# Substitutions in an antibody Fv modelled against YoeB

The target was the putative mRNA interferase YoeB from Gammaproteobacteria.

Target sequence: MRSISFINDSWHDYVTLEATDKKRHKKLNGIIKEMLRSDEPSQGTGQPEALKHEYSGCYSRHLSKKERLIYRFDDECIYIVSISGHYGDH

Starting Fv, numbered sequentially along each chain: VH: EVQLVQSGGGLVKPGGSLRLSCAASGITLSNKRMSWVRQAPGKGLEWVSVISRRGKTYYADSVKGRFTISRDNSKNTLYLQMNSLRAEDTAVYYCARDEQTSHSGPRIEYWGQGTLVTVSS VL: DIQMTQSPSSLSASVGDRVTITCRASQSIIAFLNWYQQKPGKAPKLLIYAASSLQSGVPSRFSGSGSETEFTLTISSLHPDDFATYYCQQTFQSPSYTFGQGTKVEIK

Modelled complex:
Amino acid sequence: MRSISFINDSWHDYVTLEATDKKRHKKLNGIIKEMLRSDEPSQGTGQPEALKHEYSGCYSRHLSKKERLIYRFDDECIYIVSISGHYGDH
Amino acid sequence: EVQLVQSGGGLVKPGGSLRLSCAASGITLSNKRMSWVRQAPGKGLEWVSVISRRGKTYYADSVKGRFTISRDNSKNTLYLQMNSLRAEDTAVYYCARDEQTSHSGPRIEYWGQGTLVTVSS
Amino acid sequence: DIQMTQSPSSLSASVGDRVTITCRASQSIIAFLNWYQQKPGKAPKLLIYAASSLQSGVPSRFSGSGSETEFTLTISSLHPDDFATYYCQQTFQSPSYTFGQGTKVEIK
Repeated sequence: MRSISFINDSWHDYVTLEATDKKRHKKLNGIIKEMLRSDEPSQGTGQPEALKHEYSGCYSRHLSKKERLIYRFDDECIYIVSISGHYGDH
Repeated sequence: EVQLVQSGGGLVKPGGSLRLSCAASGITLSNKRMSWVRQAPGKGLEWVSVISRRGKTYYADSVKGRFTISRDNSKNTLYLQMNSLRAEDTAVYYCARDEQTSHSGPRIEYWGQGTLVTVSS
Repeated sequence: DIQMTQSPSSLSASVGDRVTITCRASQSIIAFLNWYQQKPGKAPKLLIYAASSLQSGVPSRFSGSGSETEFTLTISSLHPDDFATYYCQQTFQSPSYTFGQGTKVEIK
């Protein structure tokens, strides 16, 4: 089973999300549990999509209609890059 | 206290073999990501090999097929078996343990002291 | 294959100087970049991880910045202990976490 790591601002955002948007926090936790049980984190719920350009090597999944989870993974870890869907702002 | 203590270097002729050892204390090596990184005299750091937490092994193209990384959990020791050695393999070899936390990406926090390997006629 | 290019290859500086070293990646690595210090005959020492996070026990005169393809290590006021070679390392593309070629900081 892979471990999980929140990169830079994503940990603070995750903690903040629990207090400010309980529905999105619950969705994110469900996706994380799914990814940790899966051999293929590139597939699953939330319409996973391989990203391009400055996020090449990462994937996105829907947390809501307009909010995205940005993540990457290797054979040992899943890395949470962003939970706001705002690329380049951080 | 975490220590990585290396041994097994020396002088060898081209085509020869050596096995490097990296004994850990203060931590276990089982289910840990471990790396070998080398540095030719006067040159920069070069990644050589890694064994993942799950036991998968990976190699730089320059050593693939000639080098084998392994670990012995009962001895808490990482190995690098080096066969068909060439002059360009001459370097100080470091064993390294990657650290990764729930709040950060991967990084090499623990390094062995380095072992010199010289491949010369 | 992610190439890491450091500049300059070497520099000369005096105690008290502000020193800036850059590292460029051949593709975006987001913030998956580490900085190491190495003195002759010694193993490397981690200074900065995740582009800007200071490793425990490292003096606050060291700082890291940048994202995507361009990263900077800054020493705000150079100390005698800081004359060393510095390496960046990308940790985005597994399993081969490649290093820059190094920047040697020498006494002027």

All structures and effects on binding are computed estimates, and none was measured.

Design 1. VH Arg53→Ser, in CDR-H2, was predicted to strengthen binding greatly, and the design became the incumbent. The starting Fv had no reliable docked position, whereas VH Ser53 sat against target Glu76 and hydrogen-bonded to it through both backbone and side chain. A small polar residue probably fitted this site better than a long arginine, despite the target's negative charge there.

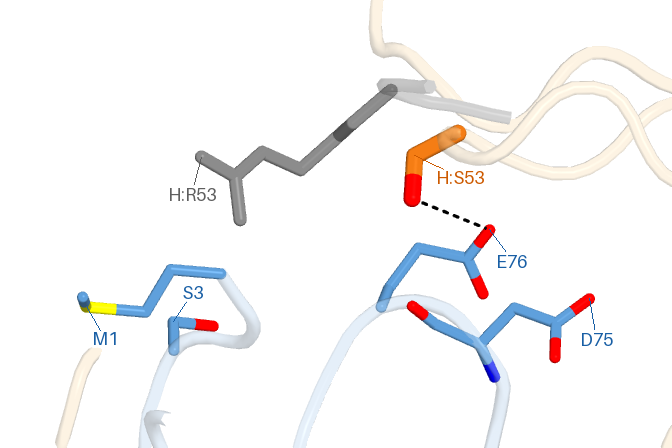
VH Arg53→Ser near target Asp75 and Glu76, with the old side chain in gray, the new one in orange and target residues in blue. Dashes in these pictures mark polar contacts in a single prediction; the description keeps to bonds found in a majority of the models.

Design 2. VL Phe92→Tyr, in CDR-L3, scored below the incumbent. The phenylalanine had packed against target Ser56, Gly57, Cys58 and Arg72. Tyrosine kept the backbone hydrogen bond to Arg72 and added a bond to the Ser56 backbone, but left Gly57 and Cys58. Hydrogen bonds from VH Gln100 to target Ser3 and from the VL Thr91 backbone to target Arg72 also disappeared. In this background, the gain apparently did not cover the losses.

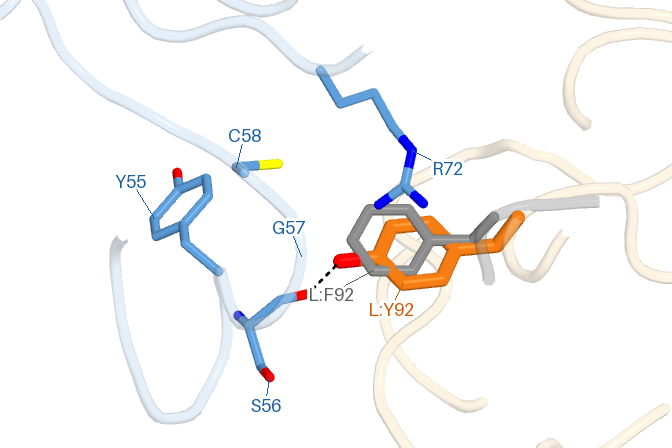
VL Phe92→Tyr beside target Ser56, Gly57, Cys58 and Arg72.

Design 3. With VH Arg54→Asn/VH Ser102→His/VL Ser28→Arg, predicted affinity was far lower, and no dependable complex was obtained. VH Arg54 had formed a salt bridge with target Asp39, which neutral asparagine cannot replace. VH Ser102 had paired backbone to backbone with target Phe6, where a bulky ring may have interfered. VL Ser28 had only grazed target Glu54. The individual effects could not be separated.

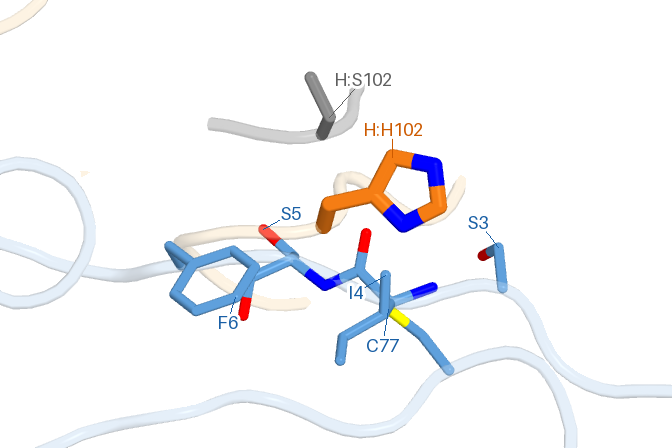
VH Ser102→His laid onto the incumbent's pose, near target Ile4, Ser5 and Phe6.

Design 4. VH Ser52→Gly/VH Arg54→Gly/VL Ala31→Ser/VL Thr91→Ile was predicted to be strongly deleterious and left the binding mode uncertain. The glycines removed the VH Ser52 hydroxyl at target Asp75 and the VH Arg54 charge at target Asp39, plausibly loosening CDR-H2. VL Ala31 had lightly touched target Asn8, and the VL Thr91 backbone had bonded to target Arg72, so those changes may also have contributed.

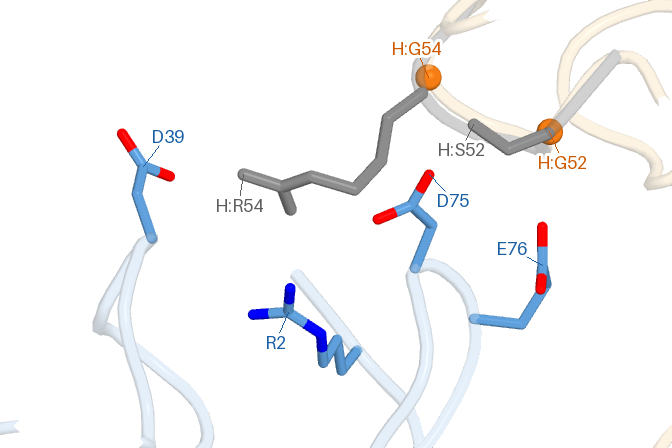
VH Ser52→Gly/VH Arg54→Gly laid onto the incumbent's pose, near target Arg2, Asp39, Asp75 and Glu76.

Design 5. VH Ser102→Glu/VH Gly105→Ala/VH Pro106→Ile/VL Phe32→Leu scored far below the incumbent and could not be docked with confidence. VL Phe32 had lain against target Ile7, Arg72 and Tyr79, with VH Pro106 also on Tyr79 and VH Gly105 just in reach. Losing both rings may have spoiled this packing, while glutamate introduced charge beside the backbone pairing with target Phe6.

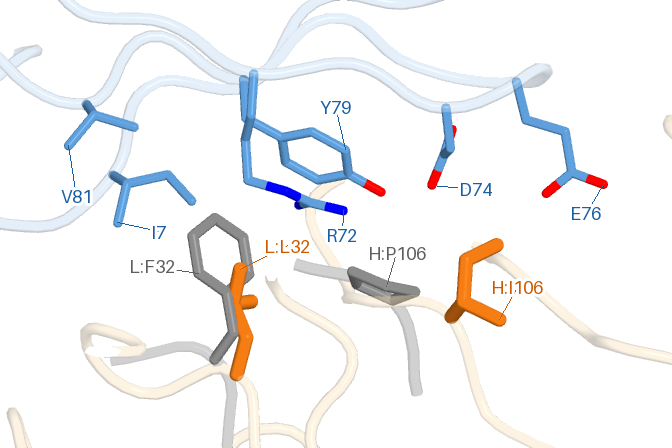
VL Phe32→Leu/VH Pro106→Ile near target Ile7, Arg72, Tyr79 and Val81.

Design 6. VH Thr101→Ser/VL Ala31→Asn/VL Ser53→Thr/VL Phe92→Tyr was expected to enhance affinity and was carried forward. The amide of VL Asn31 turned a marginal contact with target Asn8 into a hydrogen bond. VH Ser101 retained the backbone bond to target Ser5, and VL Thr53 made no lasting contact. VL Tyr92 again bonded to the target Ser56 backbone, and the bonds lost in design 2 were again absent. This time, however, VH Gln100 bonded to target Tyr79 and the VH Ser102 backbone to target Ser5. Because the tyrosine alone had scored lower, the benefit probably depended on the accompanying substitutions.

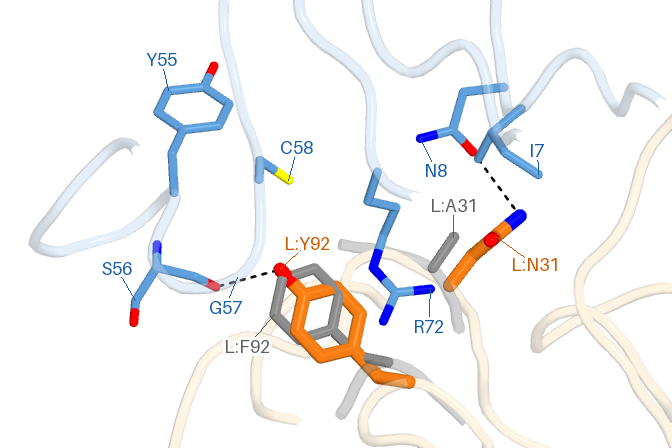
VL Ala31→Asn/VL Phe92→Tyr near target Asn8, Ser56 and Arg72.

Design 7. VL Ser96→Arg, in CDR-L3, was predicted to be neutral and was not retained. Neither side chain consistently reached the target. Elsewhere, VH Arg33 gained a salt bridge with target Asp74 and VH Arg54 packed against target Asp39, without an evident net benefit.

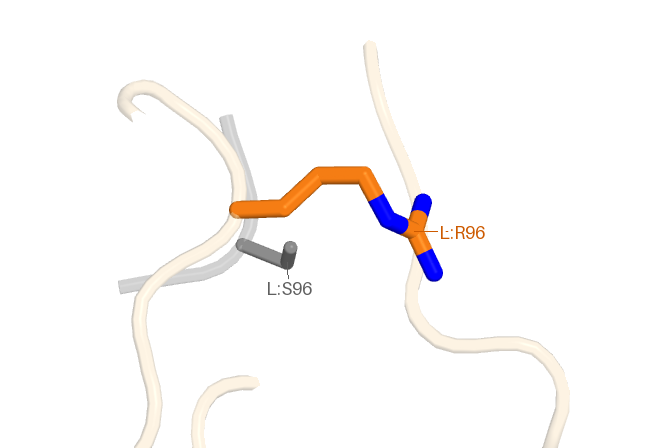
VL Ser96→Arg, with no target residue close enough to be drawn.

Design 8. Predicted affinity was higher with VH Leu29→Phe/VH Tyr58→Lys/VH Arg107→Tyr, which became the incumbent. None of the new residues held a contact with the target, and the VH Tyr58 hydrogen bond to target Asp75 was lost. However, VH Arg33 and VH Arg54 gained salt bridges with target Asp74 and Asp75, respectively, and VH Lys56 settled against Asp75. Packing of VH Ser53 on target Glu76 and of VH His103 on target Trp11 lapsed. The benefit appeared indirect, perhaps arising from better charge pairing.

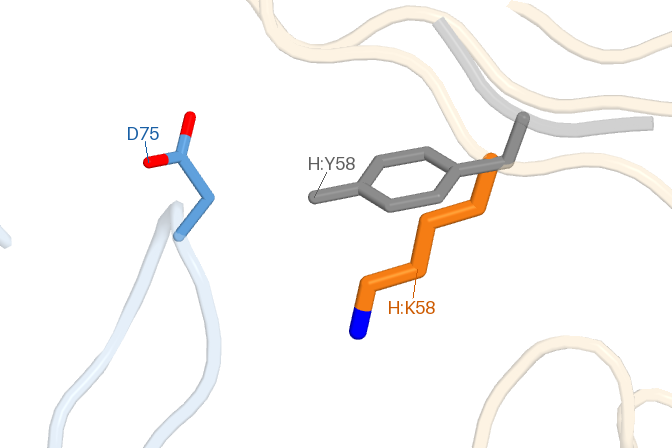
VH Tyr58→Lys beside target Asp75.

Design 9. VH Gly105→Ser, in CDR-H3, was predicted to weaken binding. Both residues merely brushed target Ile7 and Tyr79, but the backbones of VH Ser102 and VH His103 lost their hydrogen bonds to target Ser5. New packing of VH His103 on target Trp11 and of VL Ser94 on target Asp74 did not compensate. Glycine may have permitted a loop conformation that aligned CDR-H3 with the target strand.

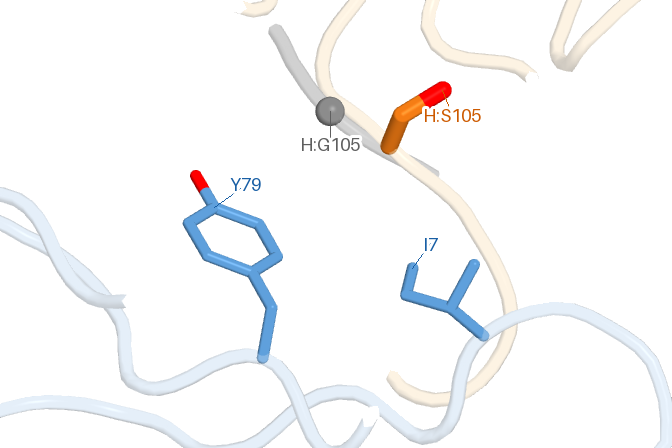
VH Gly105→Ser near target Ile7 and Tyr79.

Design 10. VH Ser102→His/VH His103→Arg/VL Ser28→Lys/VL Ile30→Ser was expected to reduce affinity sharply and gave no credible docked structure. Both VH positions had bonded through their backbones to the target strand at Ser5 and Phe6, which larger side chains may have disturbed. VL Ile30 had supplied hydrophobic packing against target Val81, a role poorly suited to serine. VL Ser28 had been peripheral.

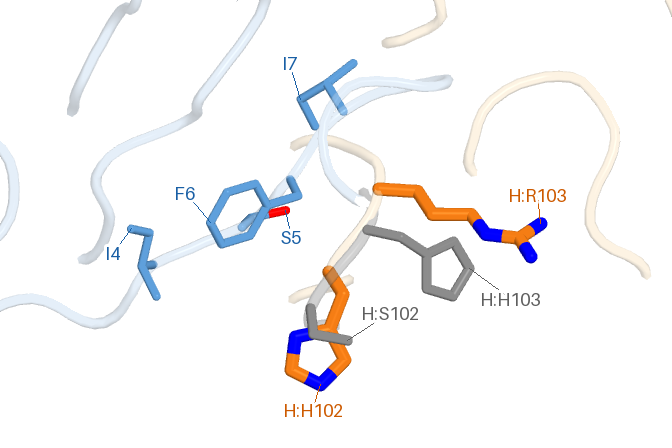
VH Ser102→His/VH His103→Arg laid onto the incumbent's pose, along target Ile4, Ser5, Phe6 and Ile7.

Design 11. VH Pro106→Leu scored far below the incumbent. Proline had made only light contact with target Asp74 and Tyr79, and leucine made none that persisted. The losses extended to CDR-H2, where VH Ser52 released target Asp75 and VH Arg54 lost its salt bridge with target Asp39. The rigid proline therefore probably mattered more for loop shape and docking position than for its own contacts.

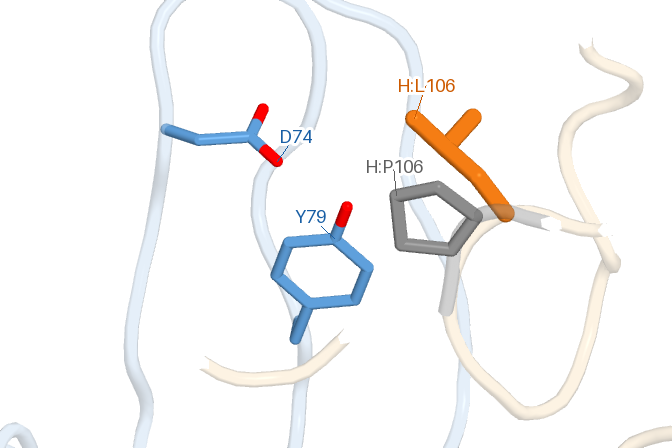
VH Pro106→Leu near target Asp74 and Tyr79.

Design 12. For VH Gly105→Ile/VL Ile30→Val/VL Phe32→Pro, predicted affinity was much lower and the complex was poorly defined. Isoleucine put a branched side chain where even serine had been unfavorable. Valine shortened the residue facing target Val81, and proline removed the aromatic ring from target Ile7, Arg72 and Tyr79. Any of these changes could have contributed.

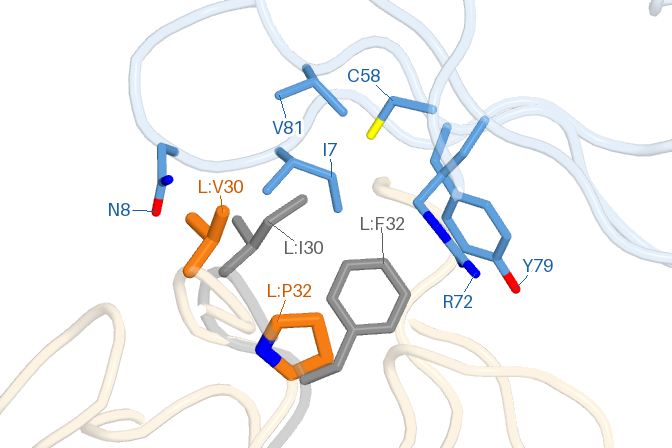
VL Ile30→Val/VL Phe32→Pro laid onto the incumbent's pose, near target Ile7, Arg72, Tyr79 and Val81.

Design 13. VH Ser102→Thr/VH His103→Gln/VL Asn31→Asp/VL Phe32→Tyr was predicted to weaken binding severely, and the Fv had no reliable placement. Although fairly conservative, every substitution altered a contacting residue. The VH pair had bonded to the strand at target Ser5 and Phe6. In VL, aspartate replaced the amide facing target Asn8 with a charge, and tyrosine added a hydroxyl to the ring packed against target Ile7, Arg72 and Tyr79. No single cause was isolated.

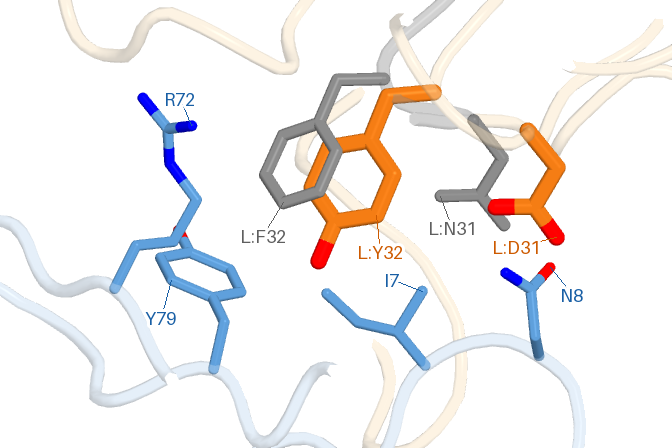
VL Asn31→Asp/VL Phe32→Tyr near target Ile7, Asn8, Arg72 and Tyr79.

Design 14. VH Met34→Thr, in CDR-H1, was predicted to be beneficial and was adopted. Neither residue engaged the target, but neighboring VH Arg33 gained a salt bridge with target Glu76, and VH Ser53 packed against Glu76 again. VH Arg54 lost its salt bridge with target Asp75. This position usually faces the domain core, so the smaller residue may have shifted the loops above it.

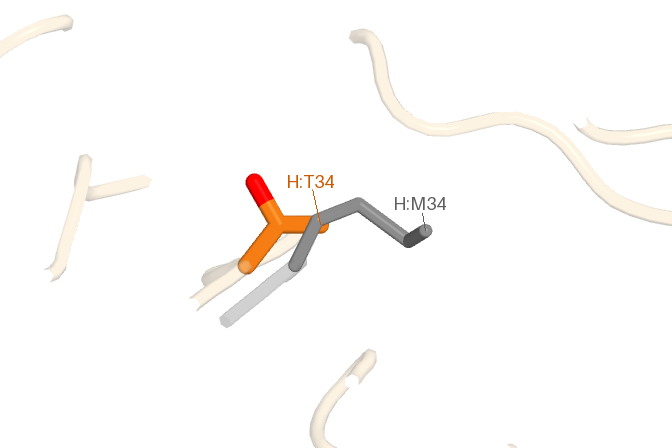
VH Met34→Thr, with no target residue near enough to be shown.

Design 15. VH Arg54→Gly scored below the incumbent. Arginine had bridged to target Asp39, packed against target Asp75 and bonded to its backbone, while lying close to the like-charged target Arg2. Glycine kept none of these contacts, and VH Ser52 and VH Ser53 lost contacts with target Asp75 and Glu76, respectively. The arginine's anchoring of CDR-H2 apparently outweighed any repulsion.

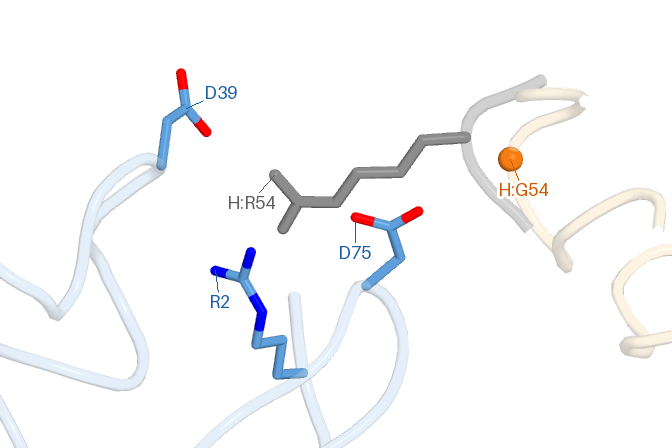
VH Arg54→Gly near target Arg2, Asp39 and Asp75.

Design 14 was the best overall, with a confidently modelled interface and far higher predicted affinity than the starting Fv. It combined the substitutions of designs 1, 6, 8 and 14.

Final Fv: VH: EVQLVQSGGGLVKPGGSLRLSCAASGITFSNKRTSWVRQAPGKGLEWVSVISSRGKTKYADSVKGRFTISRDNSKNTLYLQMNSLRAEDTAVYYCARDEQSSHSGPYIEYWGQGTLVTVSS VL: DIQMTQSPSSLSASVGDRVTITCRASQSIINFLNWYQQKPGKAPKLLIYAASTLQSGVPSRFSGSGSETEFTLTISSLHPDDFATYYCQQTYQSPSYTFGQGTKVEIK

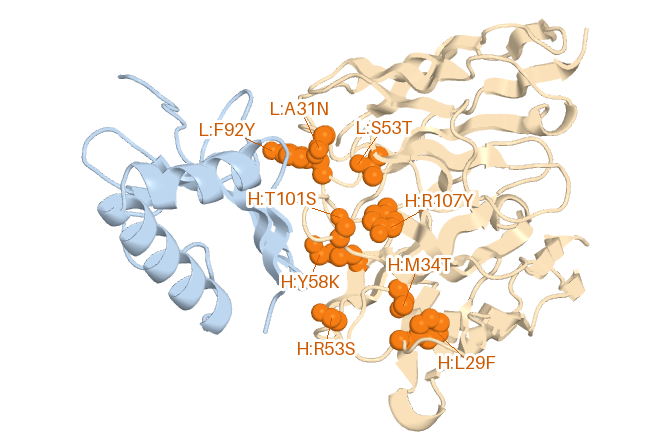
The final complex, with the target in pale blue, the Fv in pale orange and side chains that differ from the start as orange spheres.

The predictions favored a binder that met the target's acidic Asp39, Asp74, Asp75 and Glu76 with arginines at VH 33 and 54 and small hydroxyl-bearing residues at VH 52 and 53. Along target Ser5 and Phe6, they favored backbone hydrogen bonds from VH Ser102, His103 and Ser104, apparently supported by Gly105 and Pro106. Target Ile7, Arg72, Tyr79 and Val81 were covered by aromatic VL Phe32 and aliphatic VL Ile30. Polar partners completed the site: VH Gln100 for target Tyr79, VL Asn31 for target Asn8, and VL Tyr92 for target Ser56 and Arg72, although that tyrosine was retained only in combination.

The predictions argued against arginine at VH 53, removing the side chain at VH 54, and replacing VH Gly105 or Pro106. Every design altering VH Ser102 or VL Phe32 also scored far lower, but always alongside other substitutions, so the case for preserving those residues was less direct.